# Single-residue substitutions in a helical minibinder against a plant TIR domain

The target is the TIR domain-containing protein from Amygdaloideae.

Target sequence: MPPLREKYDVFISFRGEDTRLTFTSHLHAALLREKIETYIDYKLKKGDEIGPALLEAIEKSRLSVIIFTKNYASSTWCLIELVHILKCKKKNGQMVVPIFYDTSPSDVRKQKGSYSDAFAQLENRFKDRMDKVIEWKAALVEATGLCGSDYSNKKG

Starting binder sequence: DFEKEVAWLSEQSGIPKKFVRKFLKGFNPKDYDKAFNNLEGFRADSFDARLKSINTLANIMFANLSGEDQVKAAVAHIKFVLKIGSE

The two are predicted to dock like this:
Amino acid sequence: MPPLREKYDVFISFRGEDTRLTFTSHLHAALLREKIETYIDYKLKKGDEIGPALLEAIEKSRLSVIIFTKNYASSTWCLIELVHILKCKKKNGQMVVPIFYDTSPSDVRKQKGSYSDAFAQLENRFKDRMDKVIEWKAALVEATGLCGSDYSNKKG
Amino acid sequence: DFEKEVAWLSEQSGIPKKFVRKFLKGFNPKDYDKAFNNLEGFRADSFDARLKSINTLANIMFANLSGEDQVKAAVAHIKFVLKIGSE
């Protein structure tokens, strides 16, 4: 009876500016060849609001894949998706796979490098709503905690 | 024991042996046992802890791959996670 009826095996959260024509499109094509039902929204910079259909697609997916890239946090849409993915994991037990594409997990978790730049702009843009910025930073910390951060081989 | 470790990590993560082998050849031999022990979460009883270990190994592999190989490793990882999540 749900409108989506658990329609997807995989939901992909990504920053189109970074990977739409490269990694993400190739991943999507390969998943389709494996007959893995995948929700992916290539529509970037839609108006001002994330639609209920996208949030519902997250809810009706078995697995959410988060592709962390250089400019992921420069998109409030991506950050809103991230928060919802983590809520669904906690509430419904859905699986989450973070993929760090040309991006250090440490930089994502600690908001360093391009993530520092993104949050400087978000803090300025949302100075009346710092609760949102705090929530987004916490979501990045939680998501990177789904993957170990010490695999850099610094001990070798 | 090198190929034994490759086979084991491949089985625990769903990542093809050729990618695991490429990564492990980059390790300092003195750190080999330490890298293996850092992945002891593969034996965890908690699904979340086990998935964290699987995600960790997969992302280690991704960092050492490029182009088509990154996509193949990601597909293999996603398929494996969907498979173990069904159990």

Structures and outcomes alike are computed: each verdict below reflects how a structure prediction model sees the interface, and none is a laboratory measurement.

1. Against the reference, here the starting design, N55W likely loses on binding, and by a wide margin. Binder residue 55 lies in helix 4. Its asparagine side chain hydrogen-bonds to the backbone of target V96 and L146 and contacts target V97 and P98. Tryptophan keeps the V97 and P98 contacts and adds target T144, L146 and C147, but both hydrogen bonds disappear. Nearby, binder K52 and T56 lose their hydrogen bonds to the backbone of target G145 and G148, and K52 also leaves C147. The bulk of the indole probably disturbs this polar stretch more than its added contacts repay. The reference stays as it was.

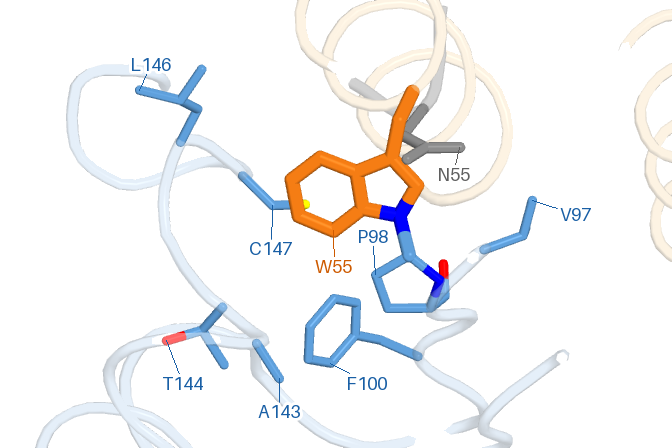
Close-up of N55W, with the old side chain in gray, the new one in orange and target residues, including V97, P98, L146 and C147, in blue. Dashes in these pictures mark polar contacts in a single prediction; the discussion ignores those that don't recur across predictions.

2. As a variant of the reference, N55K is predicted to be a weaker binder of the target. The lysine at this helix 4 position still hydrogen-bonds to the backbone of target V96, but the bond to L146 and the contacts with V97 and P98 are gone. The losses spread to neighboring binder residues: F47 no longer touches target M95, D48 gives up its salt bridge with target K89, and K52 loses its hydrogen bond to the backbone of G145. A long, charged side chain seems poorly suited to a place where asparagine sits compactly. Asparagine is retained.

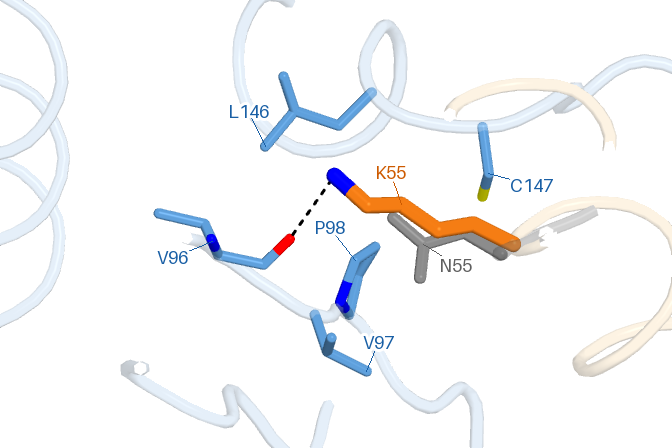
Close-up of N55K with target residues V96, V97, P98, L146 and C147.

3. For the F27L variant, binding to the target probably persists unchanged. Binder residue 27 is in a loop, and neither the original phenylalanine nor the leucine makes a lasting contact with the target. Exchanging one nonpolar side chain for another here would be expected to matter little to the interface, which fits the result. The reference keeps F27.

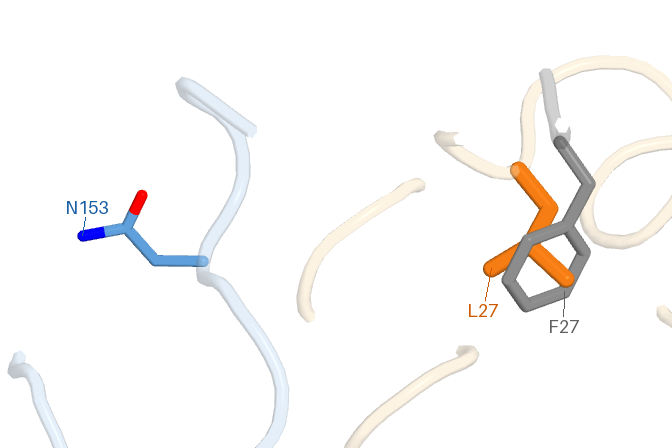
Close-up of F27L with target residue N153.

4. Against the reference, D48E likely ties on binding. Binder D48, in helix 4, forms a salt bridge with target K89, and glutamate forms the same one. Elsewhere, binder F62 gains a contact with target F100. The two acids carry the same negative charge and differ only in length, so the preserved pairing with lysine plausibly accounts for the similar outcome. D48 remains in the reference.

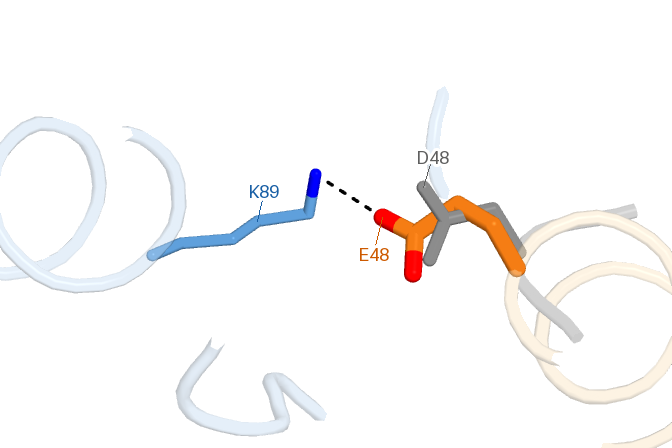
Close-up of D48E with target residue K89.

5. As a variant of the reference, F27Y is predicted to be an equally effective binder of the target. Tyrosine keeps the aromatic ring at this loop position and adds a hydroxyl group, yet it finds no stable target contact, just as phenylalanine found none. The one recorded shift is at a distance, where binder K79 now touches target I36. The added polarity probably has little to act on at this position. The reference is not altered.

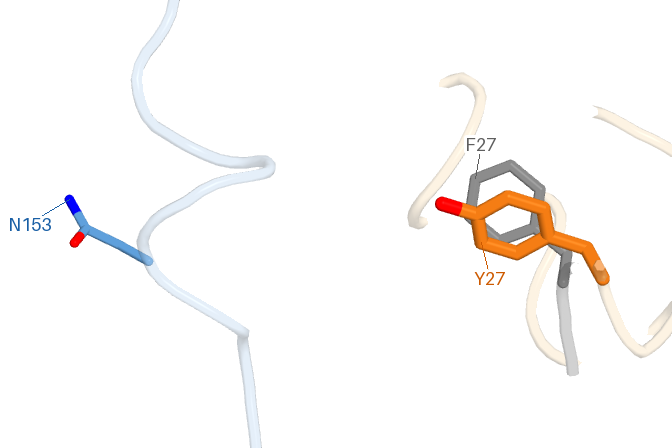
Close-up of F27Y with target residue N153.

6. For the D31Q variant, binding to the target probably persists unchanged. Binder D31 is a loop residue with no steady contact to the target. Glutamine replaces its negative charge with a neutral amide and hydrogen-bonds to the backbone of target S152. That new bond brings no clear predicted benefit, perhaps because a single polar contact adds little here. D31 is kept.

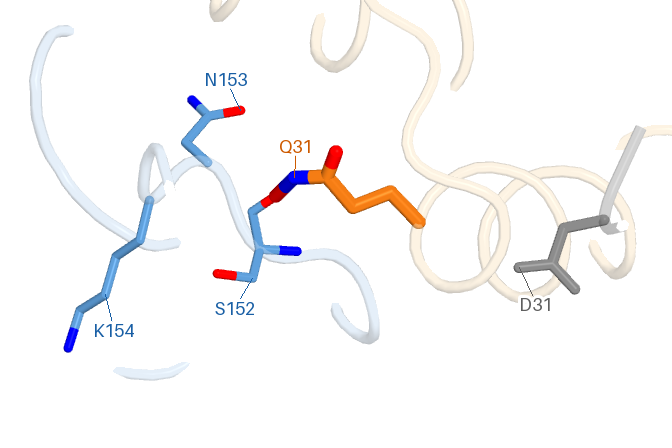
Close-up of D31Q with target residues S152, N153 and K154, the old binder being laid onto the new pose.

7. Against the reference, N55G likely ties on binding. Glycine removes the side chain at this helix 4 position, and with it the hydrogen bonds to the backbone of target V96 and L146 and the contacts with V97 and P98; only a slight touch on C147 is left. Binder K52 also loses its hydrogen bond to G145, and H77 its contact with V97, while K79 gains I36. Since so much can go at so little predicted cost, the asparagine's own bonds are probably not decisive, and the trouble with tryptophan and lysine more likely lies in their size. N55 stays in the reference.

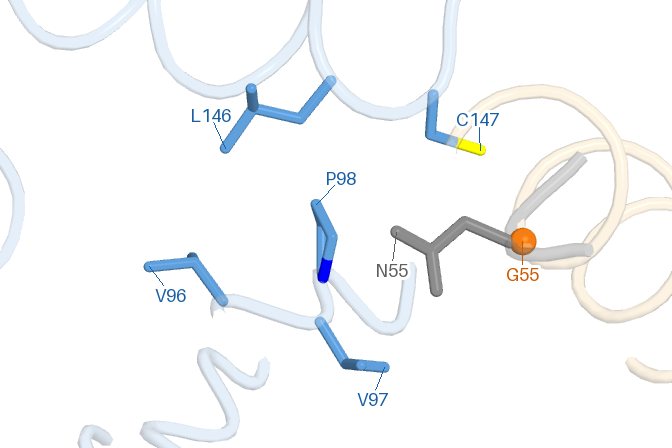
Close-up of N55G with target residues V96, V97, P98, L146 and C147.

8. As a variant of the reference, V81M is predicted to be a stronger binder of the target. In helix 5, binder V81 touches target L63, M95 and V97; methionine keeps only V97. Around it, binder L51 takes up contact with M95, K52 with G145 and V75 with A30. In exchange, N55 loses V97 and its hydrogen bond to L146, and H77 loses V97. Methionine is longer and still nonpolar, which suits this hydrophobic patch, but the mixed gains and losses do not fully explain the improvement. V81M is carried forward, and the reference now contains it.

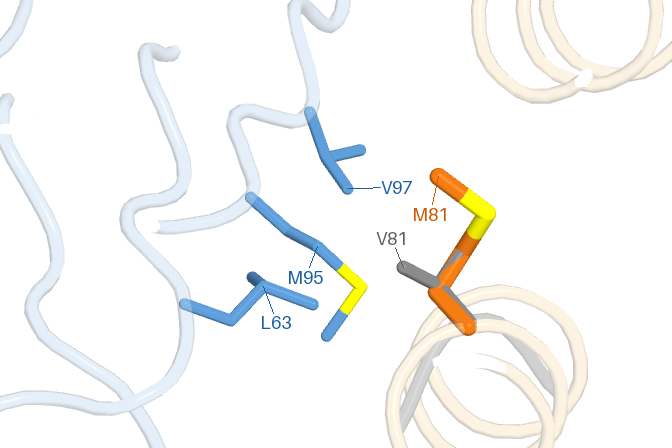
Close-up of V81M with target residues L63, M95 and V97.

9. For the K79F variant, binding to the target probably improves. Binder K79, in helix 5, forms a salt bridge with target E34 and also touches I36. Phenylalanine gives up the salt bridge and keeps the contact with I36. Elsewhere, binder N55 regains its hydrogen bond to the backbone of L146, and F62 reaches target F23 and Y101, which Q70 leaves. A nonpolar ring beside isoleucine may be worth more here than the charge pair, though the shifts at N55 and F62 could also contribute. K79F joins V81M in the reference.

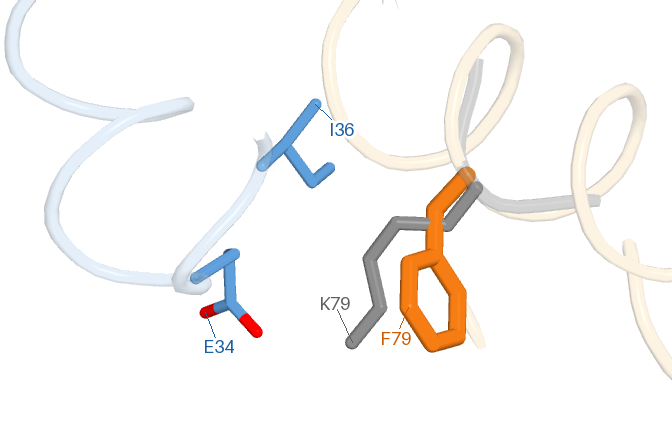
Close-up of K79F with target residues E34 and I36.

10. Against the reference, I78S likely loses on binding, and heavily. Binder I78, in helix 5, rests against target L27, L31 and V65, all nonpolar. Serine loses L27 and has only slight contact with L31, L63 and V65, while binder H77 gains V97. Replacing a large hydrophobic side chain with a small polar one probably leaves this greasy pocket poorly filled. I78 is retained.

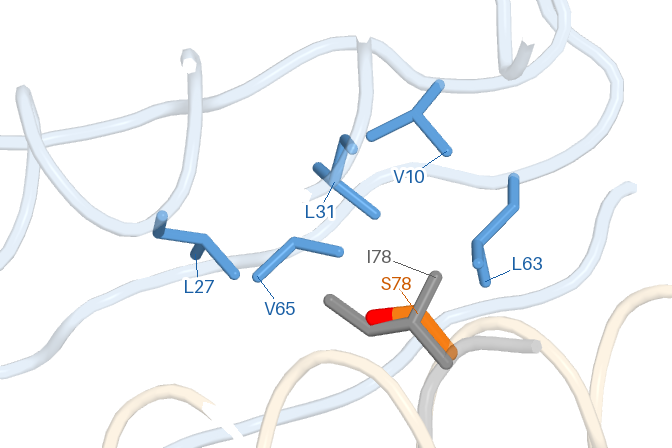
Close-up of I78S with target residues V10, L27, L31, L63 and V65.

11. As a variant of the reference, T56V is predicted to be an equally effective binder of the target. In helix 4, binder T56 contacts target G148 and hydrogen-bonds to its backbone. Valine, similar in size but without the hydroxyl, loses that bond and touches C147 instead. Binder K52 and N59 both leave C147, N59 also loses its hydrogen bond to the backbone of F100, and H77 gains V97. The new nonpolar contact may offset some of the lost polar ones. The reference keeps T56.

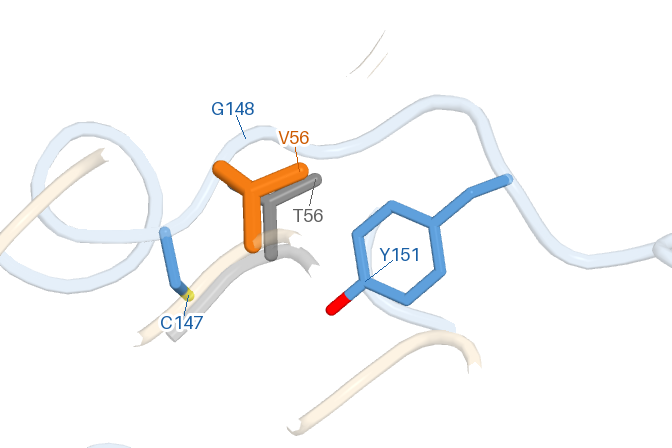
Close-up of T56V with target residues C147, G148 and Y151.

12. For the Q70L variant, binding to the target probably persists unchanged. Binder Q70, in helix 5, only grazes target F23 and Y101, whereas leucine makes firm contact with both. At the same time, binder F62 lets go of the same two residues. One nonpolar side chain seems to take over from another, which would leave little net gain. Q70 stays.

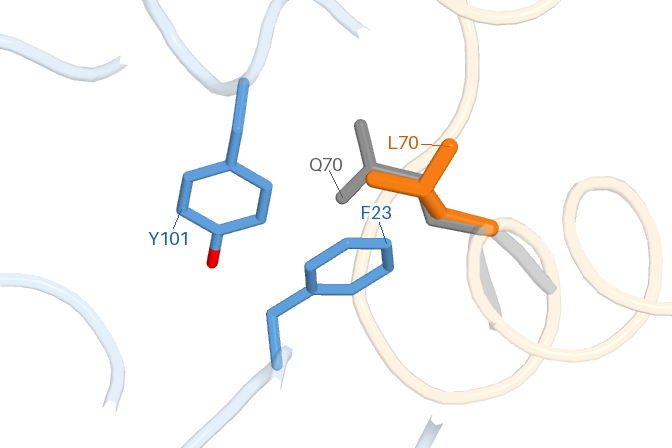
Close-up of Q70L with target residues F23 and Y101.

13. Against the reference, S86E likely loses on binding. Binder S86, in helix 5, has a slight contact with target R62, and glutamate turns it into a salt bridge. Opposite charges should attract, so the recorded contacts do not explain the decline. Serine is kept.

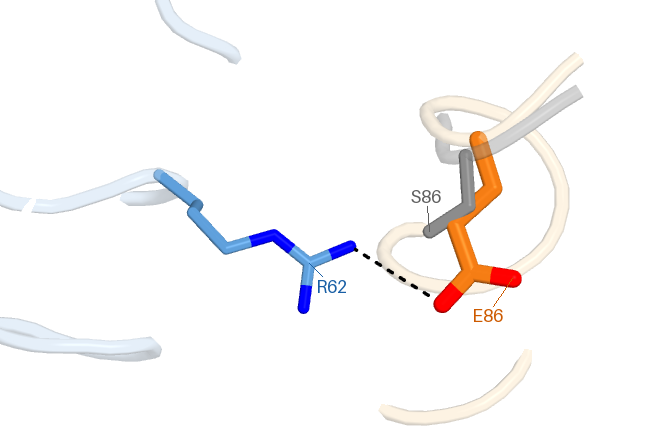
Close-up of S86E with target residue R62.

14. As a variant of the reference, N64E is predicted to be an equally effective binder of the target. Binder N64, in helix 4, brushes target K154 and K155. Glutamate forms a salt bridge with K155, and binder W8 also gains contact with that lysine. The charges are well matched, but the pairing appears to add little overall. N64 remains.

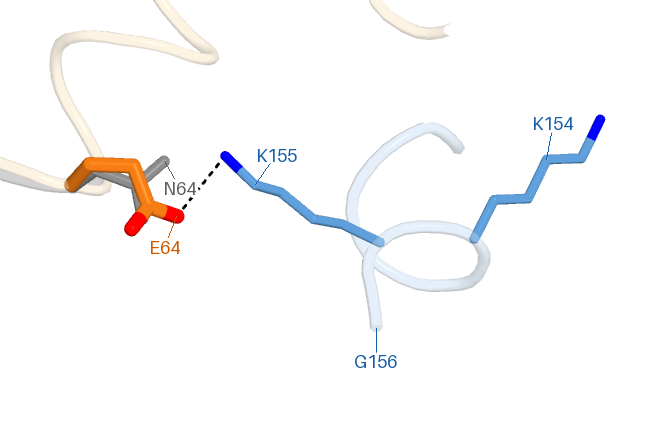
Close-up of N64E with target residues K154, K155 and G156.

15. For the H77Y variant, binding to the target probably persists unchanged. Binder H77, in helix 5, lightly touches target V97; tyrosine makes fuller contact with V97 and I99. Binder W8 gains Y151, Q70 gains Y101 and M81 gains M95, while F62 loses F23 and Y101. The larger aromatic side chain finds more surface, but the losses at F62 may cancel the benefit. The reference retains H77.

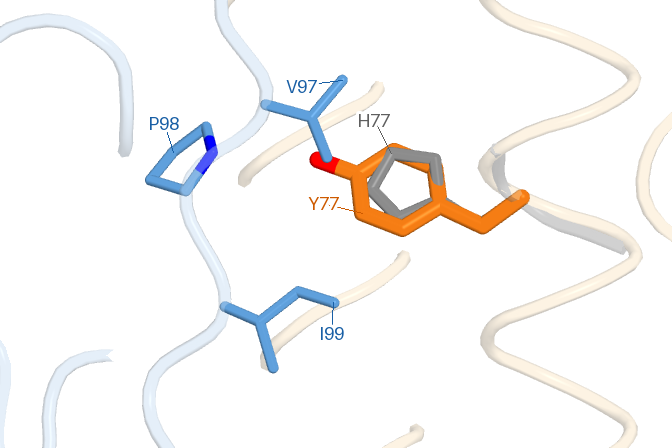
Close-up of H77Y with target residues V97, P98 and I99.

16. Against the reference, W8Y likely ties on binding. Binder W8, in helix 1, lies against target S152 and K154. The smaller tyrosine leaves S152 and only skims K154. Losing this aromatic surface carries no clear predicted penalty, so the contact probably contributes modestly. W8 is kept.

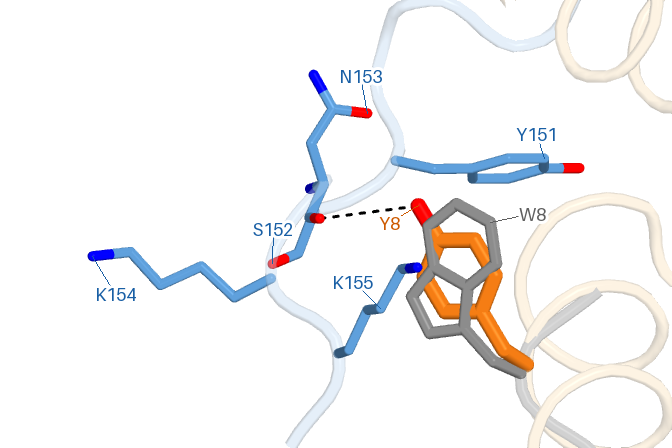
Close-up of W8Y with target residues Y151, S152, N153, K154 and K155.

17. As a variant of the reference, K52I is predicted to be a weaker binder of the target. In helix 4, binder K52 touches target L146 and C147, and isoleucine touches both as well. Binder N59 gains Y151 and Q70 gains F23 and Y101, while F62 loses those last two. The substitution removes a positive charge, but the contacts do not show why that should matter. Lysine stays.

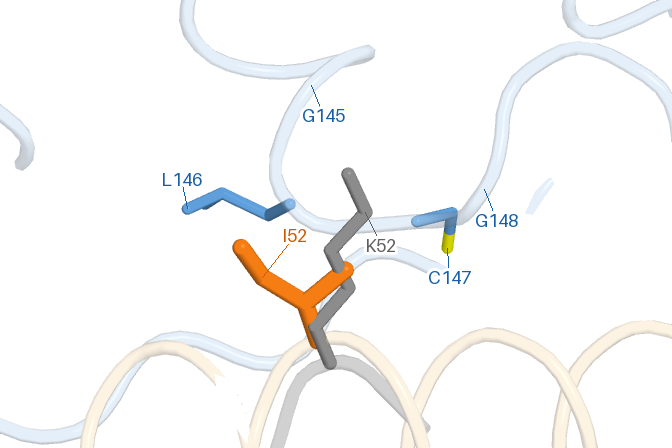
Close-up of K52I with target residues G145, L146, C147 and G148.

18. For the E5L variant, binding to the target probably persists unchanged. Binder E5, in helix 1, forms a salt bridge with target K154; leucine makes no steady contact. The loss of this charge pair without a clear predicted cost suggests that it adds little. E5 is retained.

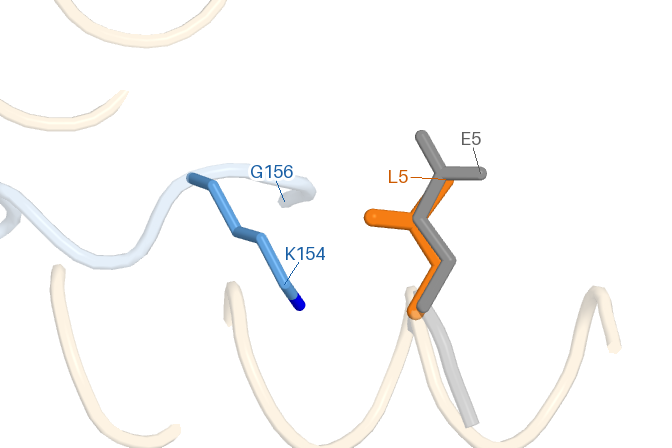
Close-up of E5L with target residues K154 and G156.

The overall best is the starting design carrying V81M and K79F, predicted to be a far stronger binder than the start.

Final binder sequence: DFEKEVAWLSEQSGIPKKFVRKFLKGFNPKDYDKAFNNLEGFRADSFDARLKSINTLANIMFANLSGEDQVKAAVAHIFFMLKIGSE

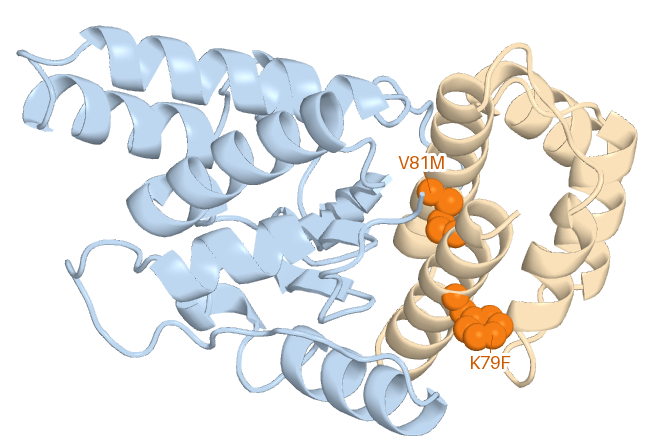
The whole final complex, with the target in pale blue, the binder in pale orange and the side chains that differ from the start as orange spheres.

**What this target wants from a binder.** The predictions favor a nonpolar face on helix 5. Position 78 needs a large hydrophobic side chain against target L27, L31 and V65; a small polar one is heavily penalized. Methionine is favored over valine at 81, near V97, and phenylalanine over lysine at 79, beside I36, although neighboring contacts shifted in both cases.

On helix 4, position 55 favors a compact side chain: asparagine and glycine are predicted to be equivalent, while lysine and especially tryptophan are best avoided. Lysine is preferred to isoleucine at 52 and, on helix 5, serine to glutamate at 86, both for reasons the contacts leave open. An acid at 48 can pair with target K89, and aspartate and glutamate serve equally.

Around target S152, K154 and K155, changes at binder positions 5, 8, 31 and 64 make little predicted difference, so extra polar or charged contacts there are a poor substitute for the hydrophobic core. Binder V71, A74, V75 and L82 also line the interface, but they were never varied, and their requirements remain untested.